# Fitting a nanobody to a helix and a polar loop

How can one binder satisfy both greasy and polar surfaces? The target, a nuclear transport factor 2 family protein from Pseudomonadota, presents a helix mixing hydrophobic and charged side chains beside a loop rich in hydrogen-bonding groups. All structures and outcomes here are computed, so real binding may differ.

Target: MPINVLAVAEQFSAAITSLDADAVAQLYTDDLVVQSNASNDTQTKDQNIAMLRVIFGIESEHGYHDIERIPTPDGFVQIHTFKPVFTDGSSGGEARVCMVAQVRDGKICRLREFLDGAQVGVFWSRVAEASKSA

Starting nanobody: QVQLQESGGGLVQPGGSLRLSCSASGSINRISVMGWYRQALGKQRELVANIDRDGTTDYIDSVKGRFTISRDNAKNMVYLQMNSLKPEDTAVYFCNAAEHDRNNYYNVEHYWGQGTQVTVSS

Here is the predicted structure of the unmutated complex.
């Protein structure tokens, strides 16, 4: 079992829940690829970080709960409950998320996210509106 | 294609109540959020309330505590209960459904009903 992969998962979750896009960026390789089951396209590092800045700007909490981690030969799987809270205190919904990450040289080089986006449709509606203003 | 059909509008006195209904049909499996927008004469269309599949709701401040959005997923229906109606609530109310754009999930695609008139006057 690679020793460093669970530490990377912990650091990633801490950066995300601190709403700190610069800290998240330091955990990514320059050639990062992110995919979600909600989109046909991939995100680069710069695209993912730009999206996270929009998301963190409308949240008071990026709630990861009930975290489970499974090490893999080249990374980790993380399962958690995502429960975002907006700056006005209202809920953005709640969804179970599975992330599959590949790690290289202590950083995430590939991230695949799987969730039912309809459980957080209000959240994505707010994100889409905030993206138009940015 | 998604088709939305509204009903329940009408004329009511200030302080009265109305319930709007919207039925959804067609290719609805990708719809992540449904809601109600309104457009008063000479104004831009504005959000009133949204509800996602699991029942999470979002309201504009001016209707909080007076309006309640709900949905019946088995019947593909969305409802807007409007209580304590005020003259400023007078508008055409449009049912709305949204799905993520397949190639950019920052964006949503909207589907609209024909609209139903709500008039609050003495």
């Amino acid at each position: 079992m690679p020793i460093n992969v669970l530490a990377v998962a912990e650091q990633f979750s801490a950066a995300i829940t601190s709403l700190d896009a610069d800290a998240v960026a330091q955990l990514y390789t320059d050639d990062l690829v992110v995919q979600s089951n909600a989109s046909n396209d991939t995100q680069t590092k710069d695209q993912n970080i730009a999206m996270l800045r929009v998301i963190f700007g409308i949240e008071s909490e990026h709630g990861y709960h009930d975290i489970e981690r499974i090490p893999t030969p080249d990374g980790f799987v993380q399962i958690h409950t995502f429960k975002p809270v907006f700056t006005d205190g209202s809920s953005g919904g709640e969804a179970r998320v599975c992330m599959v990450a590949q790690v290289r040289d202590g950083k995430i080089c590939r991230l695949r996210e799987f969730l039912d986006g309809a459980q957080v449709g209000v959240f994505w509606s707010r994100v889409a509106e905030a993206s138009k203003s940015a | 294609q998604v088709q939305l059909q509204e009903s329940g509008g009408g004329l009511v006195q200030p302080g009265g109540s109305l319930r709007l209904s919207c039925s959804a049909s067609g290719s609805i499996n990708r719809i992540s959020v449904m809601g109600w927008y309104r457009q008063a004469l000479g104004k831009q269309r504005e959000l009133v309330a949204n509800i996602d599949r699991d029942g999470t709701t979002d309201y504009i401040d001016s209707v909080k505590g007076r309006f309640t959005i709900s949905r019946d997923n088995a019947k593909n229906m969305v409802y807007l209960q409007m209580n304590s109606l005020k003259p400023e609530d007078t508008a055409v109310y449009f049912c709305n459904a949204a799905e993520h754009d397949r190639n950019n999930y920052y964006n949503v695609e909207h589907y609209w009903g024909q609209g139903t008139q709500v008039t609050v006057s003495s």

Numbering is sequential along each chain, without an antibody scheme. Each step mutates the template, the best design so far.

## 1. What do D58Y and Y105W do together?

The modelled interface improves, and both enter the template. In CDR2, position 58 trades a salt bridge with the target's Arg126 for a hydrogen bond and packs against target Phe86. In CDR3, Trp105 keeps target Ser39 and reaches Ser36, but leaves Met51 and Trp124. Neither mutation can be credited alone.

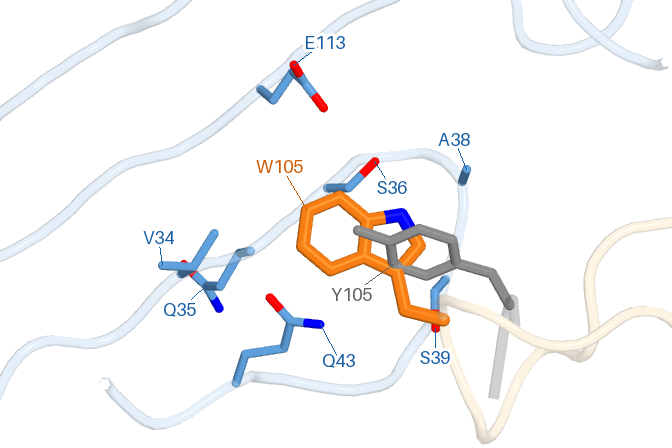
Y105W near target Ser36 and Ser39, with the old side chain gray, the new one orange and target residues blue. The close-ups each come from a single predicted structure, whose polar contacts are dashed; a bond that most other predictions lack is treated as absent in the text.

## 2. How does D52S fare in CDR2?

It scores far below the template. Asp52 rests against the target's Gly121 and Val122, whereas the serine variant has no reliable placement. Aspartate's shape or charge may help organize the loop.

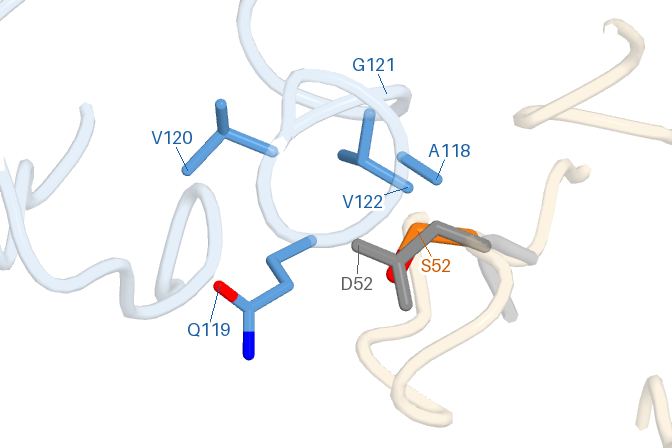
D52S laid onto the earlier pose, beside target Gly121 and Val122.

## 3. What follows from Y106R in CDR3?

Computed binding goes up, and Arg106 is kept. Tyrosine lies against target Met51 and Trp124, while arginine meets only Ser131. The benefit may be indirect, as the binder's Arg102 gains hydrogen bonds to target Asn37 and Asn40.

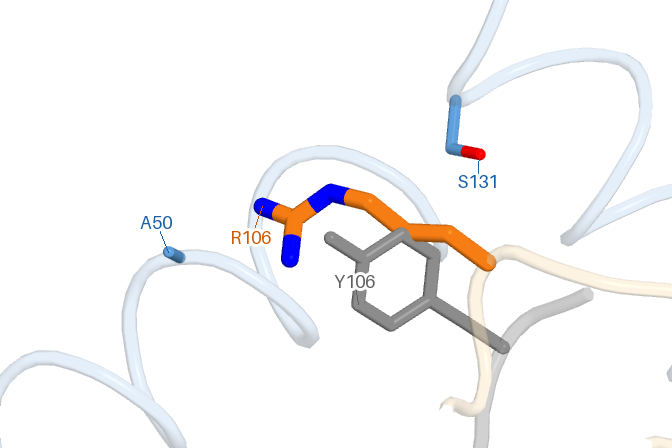
Y106R near target Ala50 and Ser131, with the old binder laid onto the new pose.

## 4. What about T56D with Y58F?

This CDR2 pair is predicted to diminish binding sharply. Asp56 keeps target Gly93 but loses Ser91. Phe58, lacking a hydroxyl, gives up the hydrogen bond to target Arg126, and also leaves Phe86. The binder's Arg102 loses hydrogen bonds too.

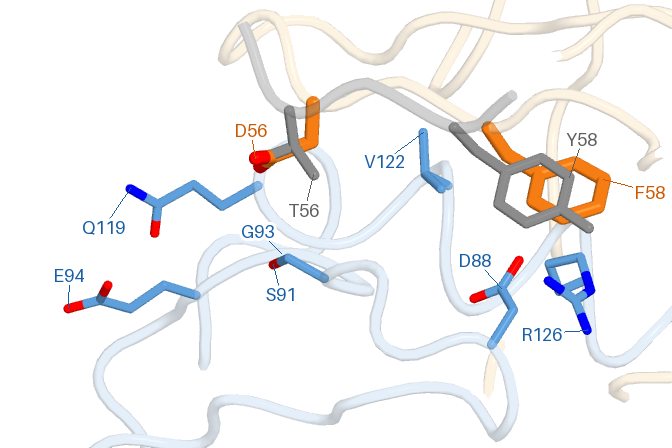
T56D and Y58F near target Ser91, Gly93 and Arg126.

## 5. And T56D alone?

It also scores far below the template. Threonine's fit against target Ser91 and Gly93 gives way to an uncertain pose, so this mutation could account for the previous step's loss.

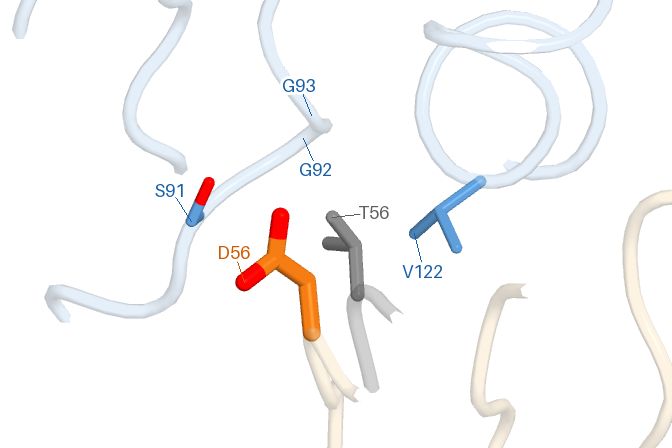
T56D beside target Ser91, Gly92, Gly93 and Val122.

## 6. How does R106L compare?

The modelled interface deteriorates. Leucine reaches target Met51, Trp124, Val127 and Ala128, but the binder's Asp54 and Arg102 lose hydrogen bonds to target Gln119 and Asn37. As with tyrosine, hydrophobic packing here seems to come at a cost elsewhere.

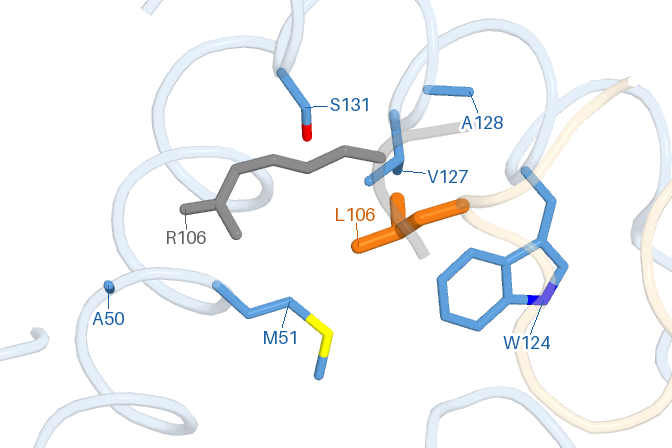
R106L among target Met51, Trp124, Val127 and Ala128.

## 7. What happens with T56Y?

Computed binding goes down steeply, and no dependable pose emerges. Since both aspartate and tyrosine fare badly, the target's Ser91–Gly93 loop may prefer threonine's compact, neutral shape.

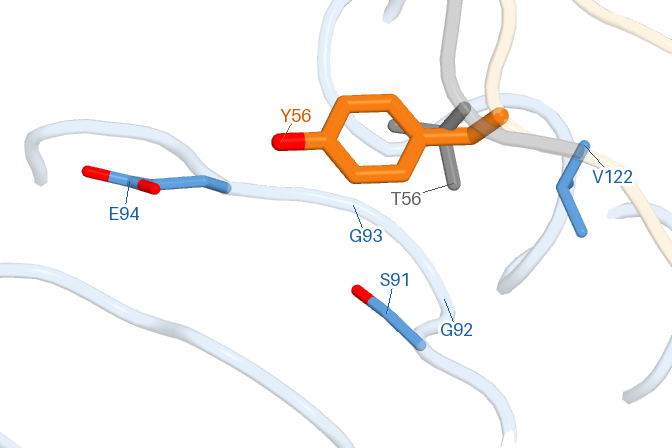
T56Y beside target Ser91, Gly93 and Val122.

## 8. What does N107Q change in CDR3?

It is expected to reduce affinity greatly. Asn107 only grazes target Ala128, yet one extra methylene leaves the binder without a credible placement. The contacts do not explain this.

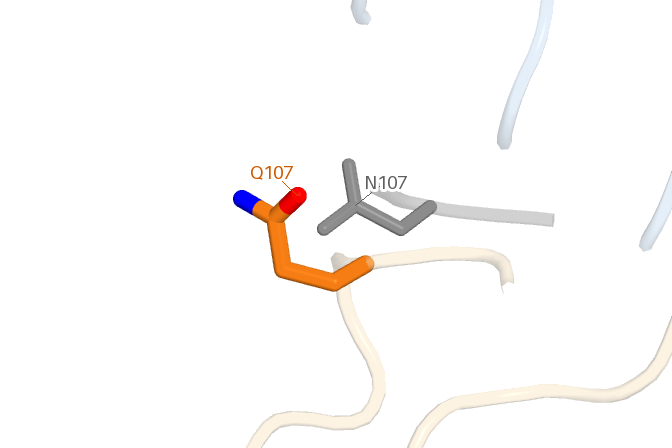
N107Q, with no target residue close enough to draw.

## 9. How does T57I fare in CDR2?

The variant scores far below the template, and its pose is uncertain. Thr57 merely brushes target Ser91, so its hydroxyl may matter more to the nanobody's own structure.

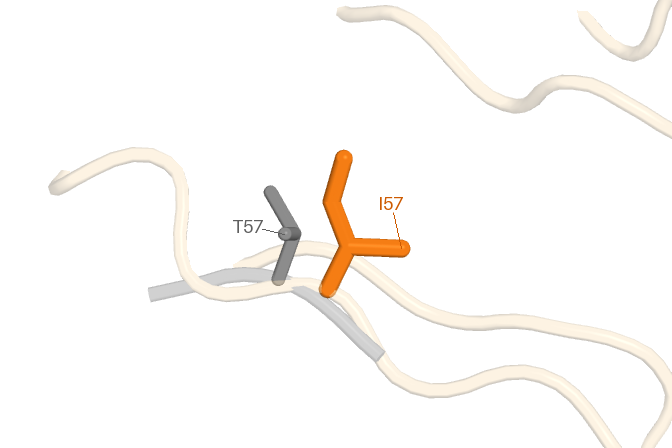
T57I, with no target residue near enough to show.

## 10. What comes of N107D?

It is predicted to boost binding and joins the template. Asp107 has no lasting target contact, but the binder's Arg102 exchanges some hydrogen bonds for a salt bridge with target Glu113, and binder Asn50 bonds to target Ser125. Given the glutamine result, a short side chain may suit CDR3's shape.

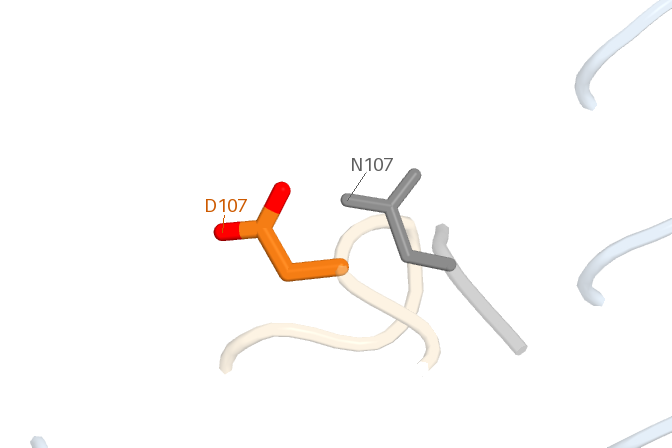
N107D, with no target residue within drawing range.

## 11. What does N103L do in CDR3?

The modelled interface improves, and the mutation is carried forward. Asparagine hydrogen-bonds to the backbone of target Val34 and Asp41. Leucine forfeits those bonds but adds packing along target Val34, Gln35 and Ser36, plus a bond from its own backbone to Gln43. This polar-looking niche apparently rewards nonpolar bulk.

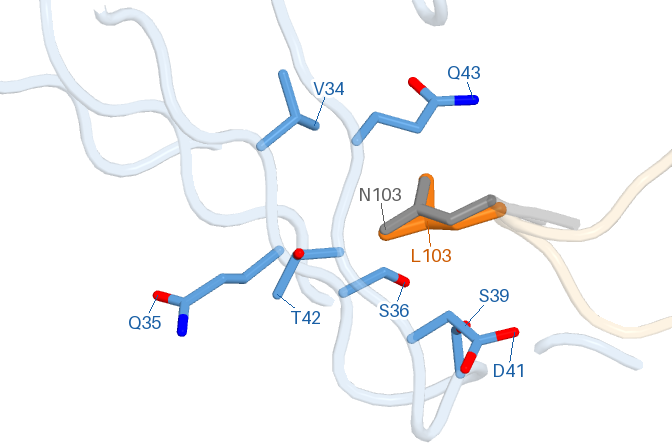
N103L among target Val34, Gln35, Ser36, Thr42 and Gln43.

## 12. How do Y58D and R102H combine?

The pair is expected to enhance affinity, and both are retained. Restored Asp58 regains its salt bridge with target Arg126 and rests on Val122. His102 gives up arginine's bridge to target Glu113, but keeps the backbone bond with Ala38, packs against Leu115 and hydrogen-bonds to Trp124. Their separate contributions are unknown.

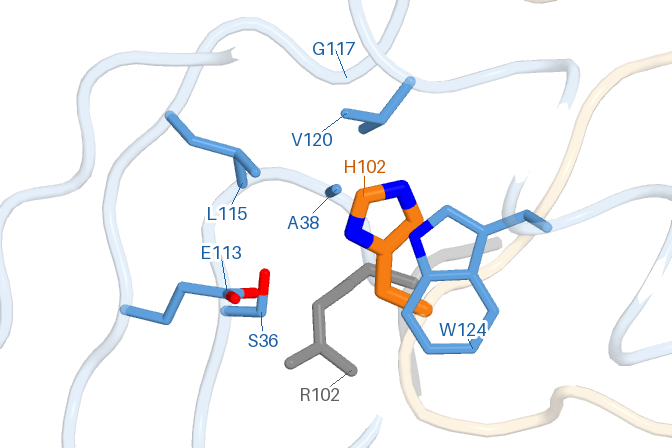
R102H near target Ala38, Glu113, Leu115 and Trp124.

## 13. What about H100F with H102D?

Computed binding goes down. Phe100 adds target Gly121 to its contacts with Trp124 and Ser125. Asp102 preserves histidine's hydrogen bonds but loses target Leu115, while binder Trp105 lets go of target Ala50 and Ser131. A carboxylate may suit this partly hydrophobic spot poorly, though the pairing leaves that unproven.

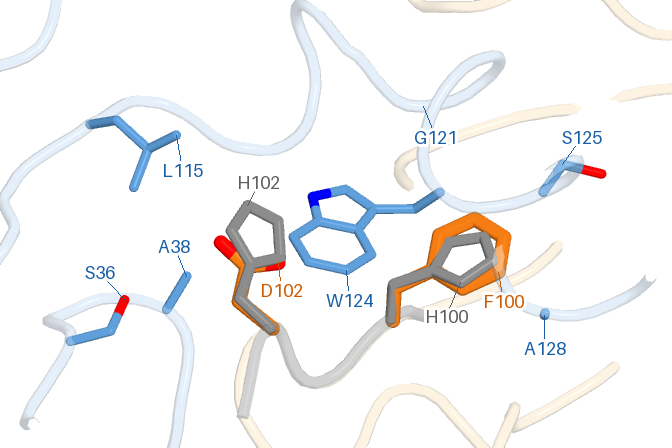
H100F and H102D near target Ala38, Leu115 and Trp124.

## 14. What follows from N104D in CDR3?

It is predicted to diminish binding. Asn104 hydrogen-bonds to target Asp41. Aspartate bonds to target Ser39 and Asn40 instead, in a different pose, and repulsion from Asp41 is a plausible cause.

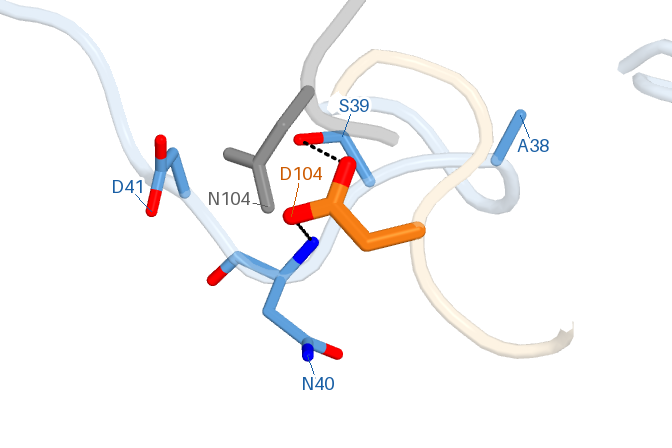
N104D near target Ser39, Asn40 and Asp41, with the old binder laid onto the new pose.

## 15. How does S32D fare in CDR1?

It scores about level with the template, which stays unchanged. Serine skims the target helix, and aspartate settles against its Ala118 and Gly121 without evident benefit.

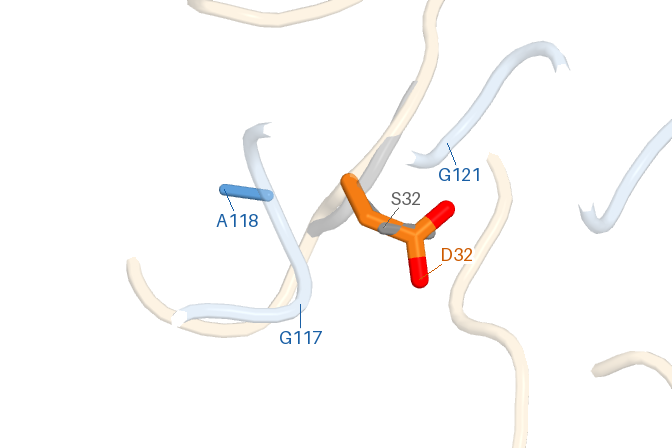
S32D beside target Gly117, Ala118 and Gly121.

## 16. What does D101I do in CDR3?

The modelled interface deteriorates severely. Isoleucine removes a negative charge near target Asp41, but cannot make aspartate's hydrogen bond to target Ser39. The binder's His102 and Leu103 also lose backbone bonds, suggesting that Asp101 holds the loop in position.

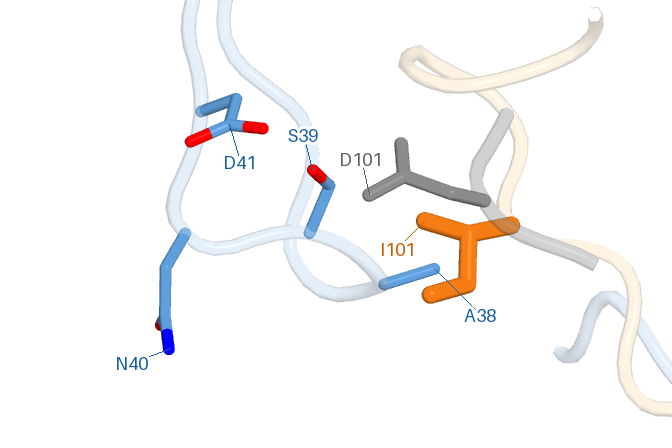
D101I beside target Ser39 and Asp41.

## 17. What happens with D58G?

It is expected to reduce affinity. Glycine retains neither the packing on target Val122 nor the bridge to Arg126, and the pose changes. Both aspartate and tyrosine engage that arginine, which probably helps seat CDR2.

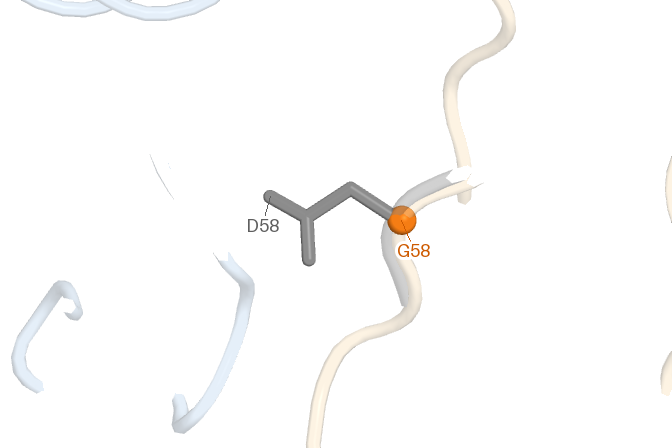
D58G with the old binder laid onto the new pose and no target residue close enough to draw.

## 18. How do H100F and W105L combine?

Computed binding is essentially unchanged, and the template stands. Phe100 additionally reaches target Ala128. Leu105 keeps target Met51, Trp124 and Val127 but loses Ala50 and tryptophan's hydrogen bond to Ser131. Both positions may be tolerant, or the effects may cancel.

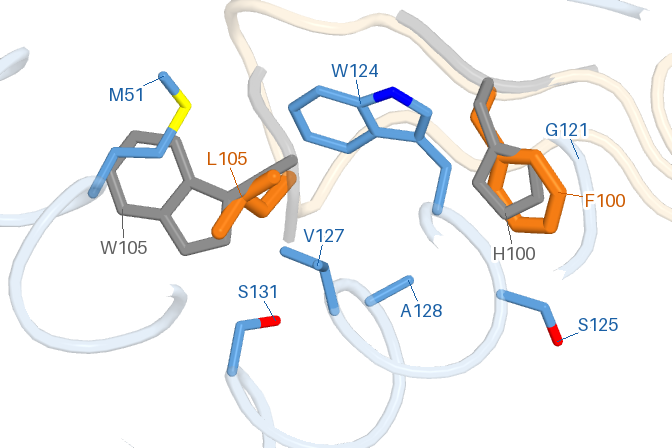
H100F and W105L near target Met51, Trp124, Val127 and Ala128.

## What does this target want from a binder?

The best design comes from step 12 and carries R102H, N103L, Y105W, Y106R and N107D. It scores far above the start, with a confidently predicted interface.

Final nanobody: QVQLQESGGGLVQPGGSLRLSCSASGSINRISVMGWYRQALGKQRELVANIDRDGTTDYIDSVKGRFTISRDNAKNMVYLQMNSLKPEDTAVYFCNAAEHDHLNWRDVEHYWGQGTQVTVSS

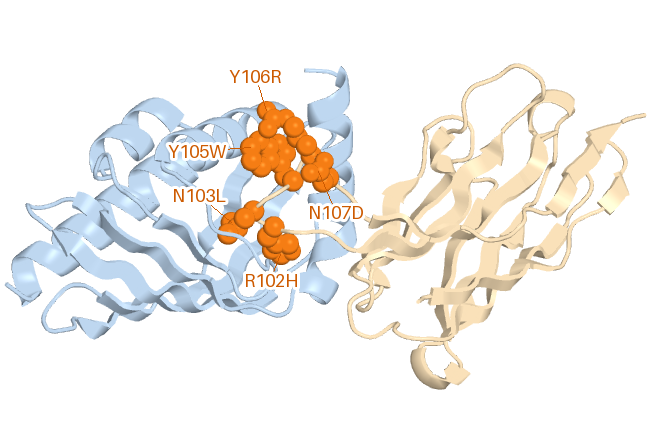
The final complex, with the target pale blue, the binder pale orange and side chains that differ from the start as orange spheres.

In CDR2, the predictions favor Asp52 and compact Thr56 against target Val122, Thr57 beside them, and a residue at 58 that bonds with target Arg126. Binder Arg53 and Asp54, never varied, engage target Asp116 and Gln119.

In CDR3, they favor hydrogen bonding from Asp101 to target Ser39 and from neutral Asn104 to target Asp41. Nonpolar Leu103 suits the target's Val34–Ser36 strand, His102 fits beside target Trp124, and a large hydrophobic residue at 105 covers target Met51 and Val127. Arg106 and Asp107 are preferred despite little direct contact.

The predictions argue against charge or bulk at 56, an acid at 104, leucine at 106, glutamine at 107, and stripping the polar groups from 57, 58 or 101. They reward extra packing mainly where the surrounding hydrogen bonds survive.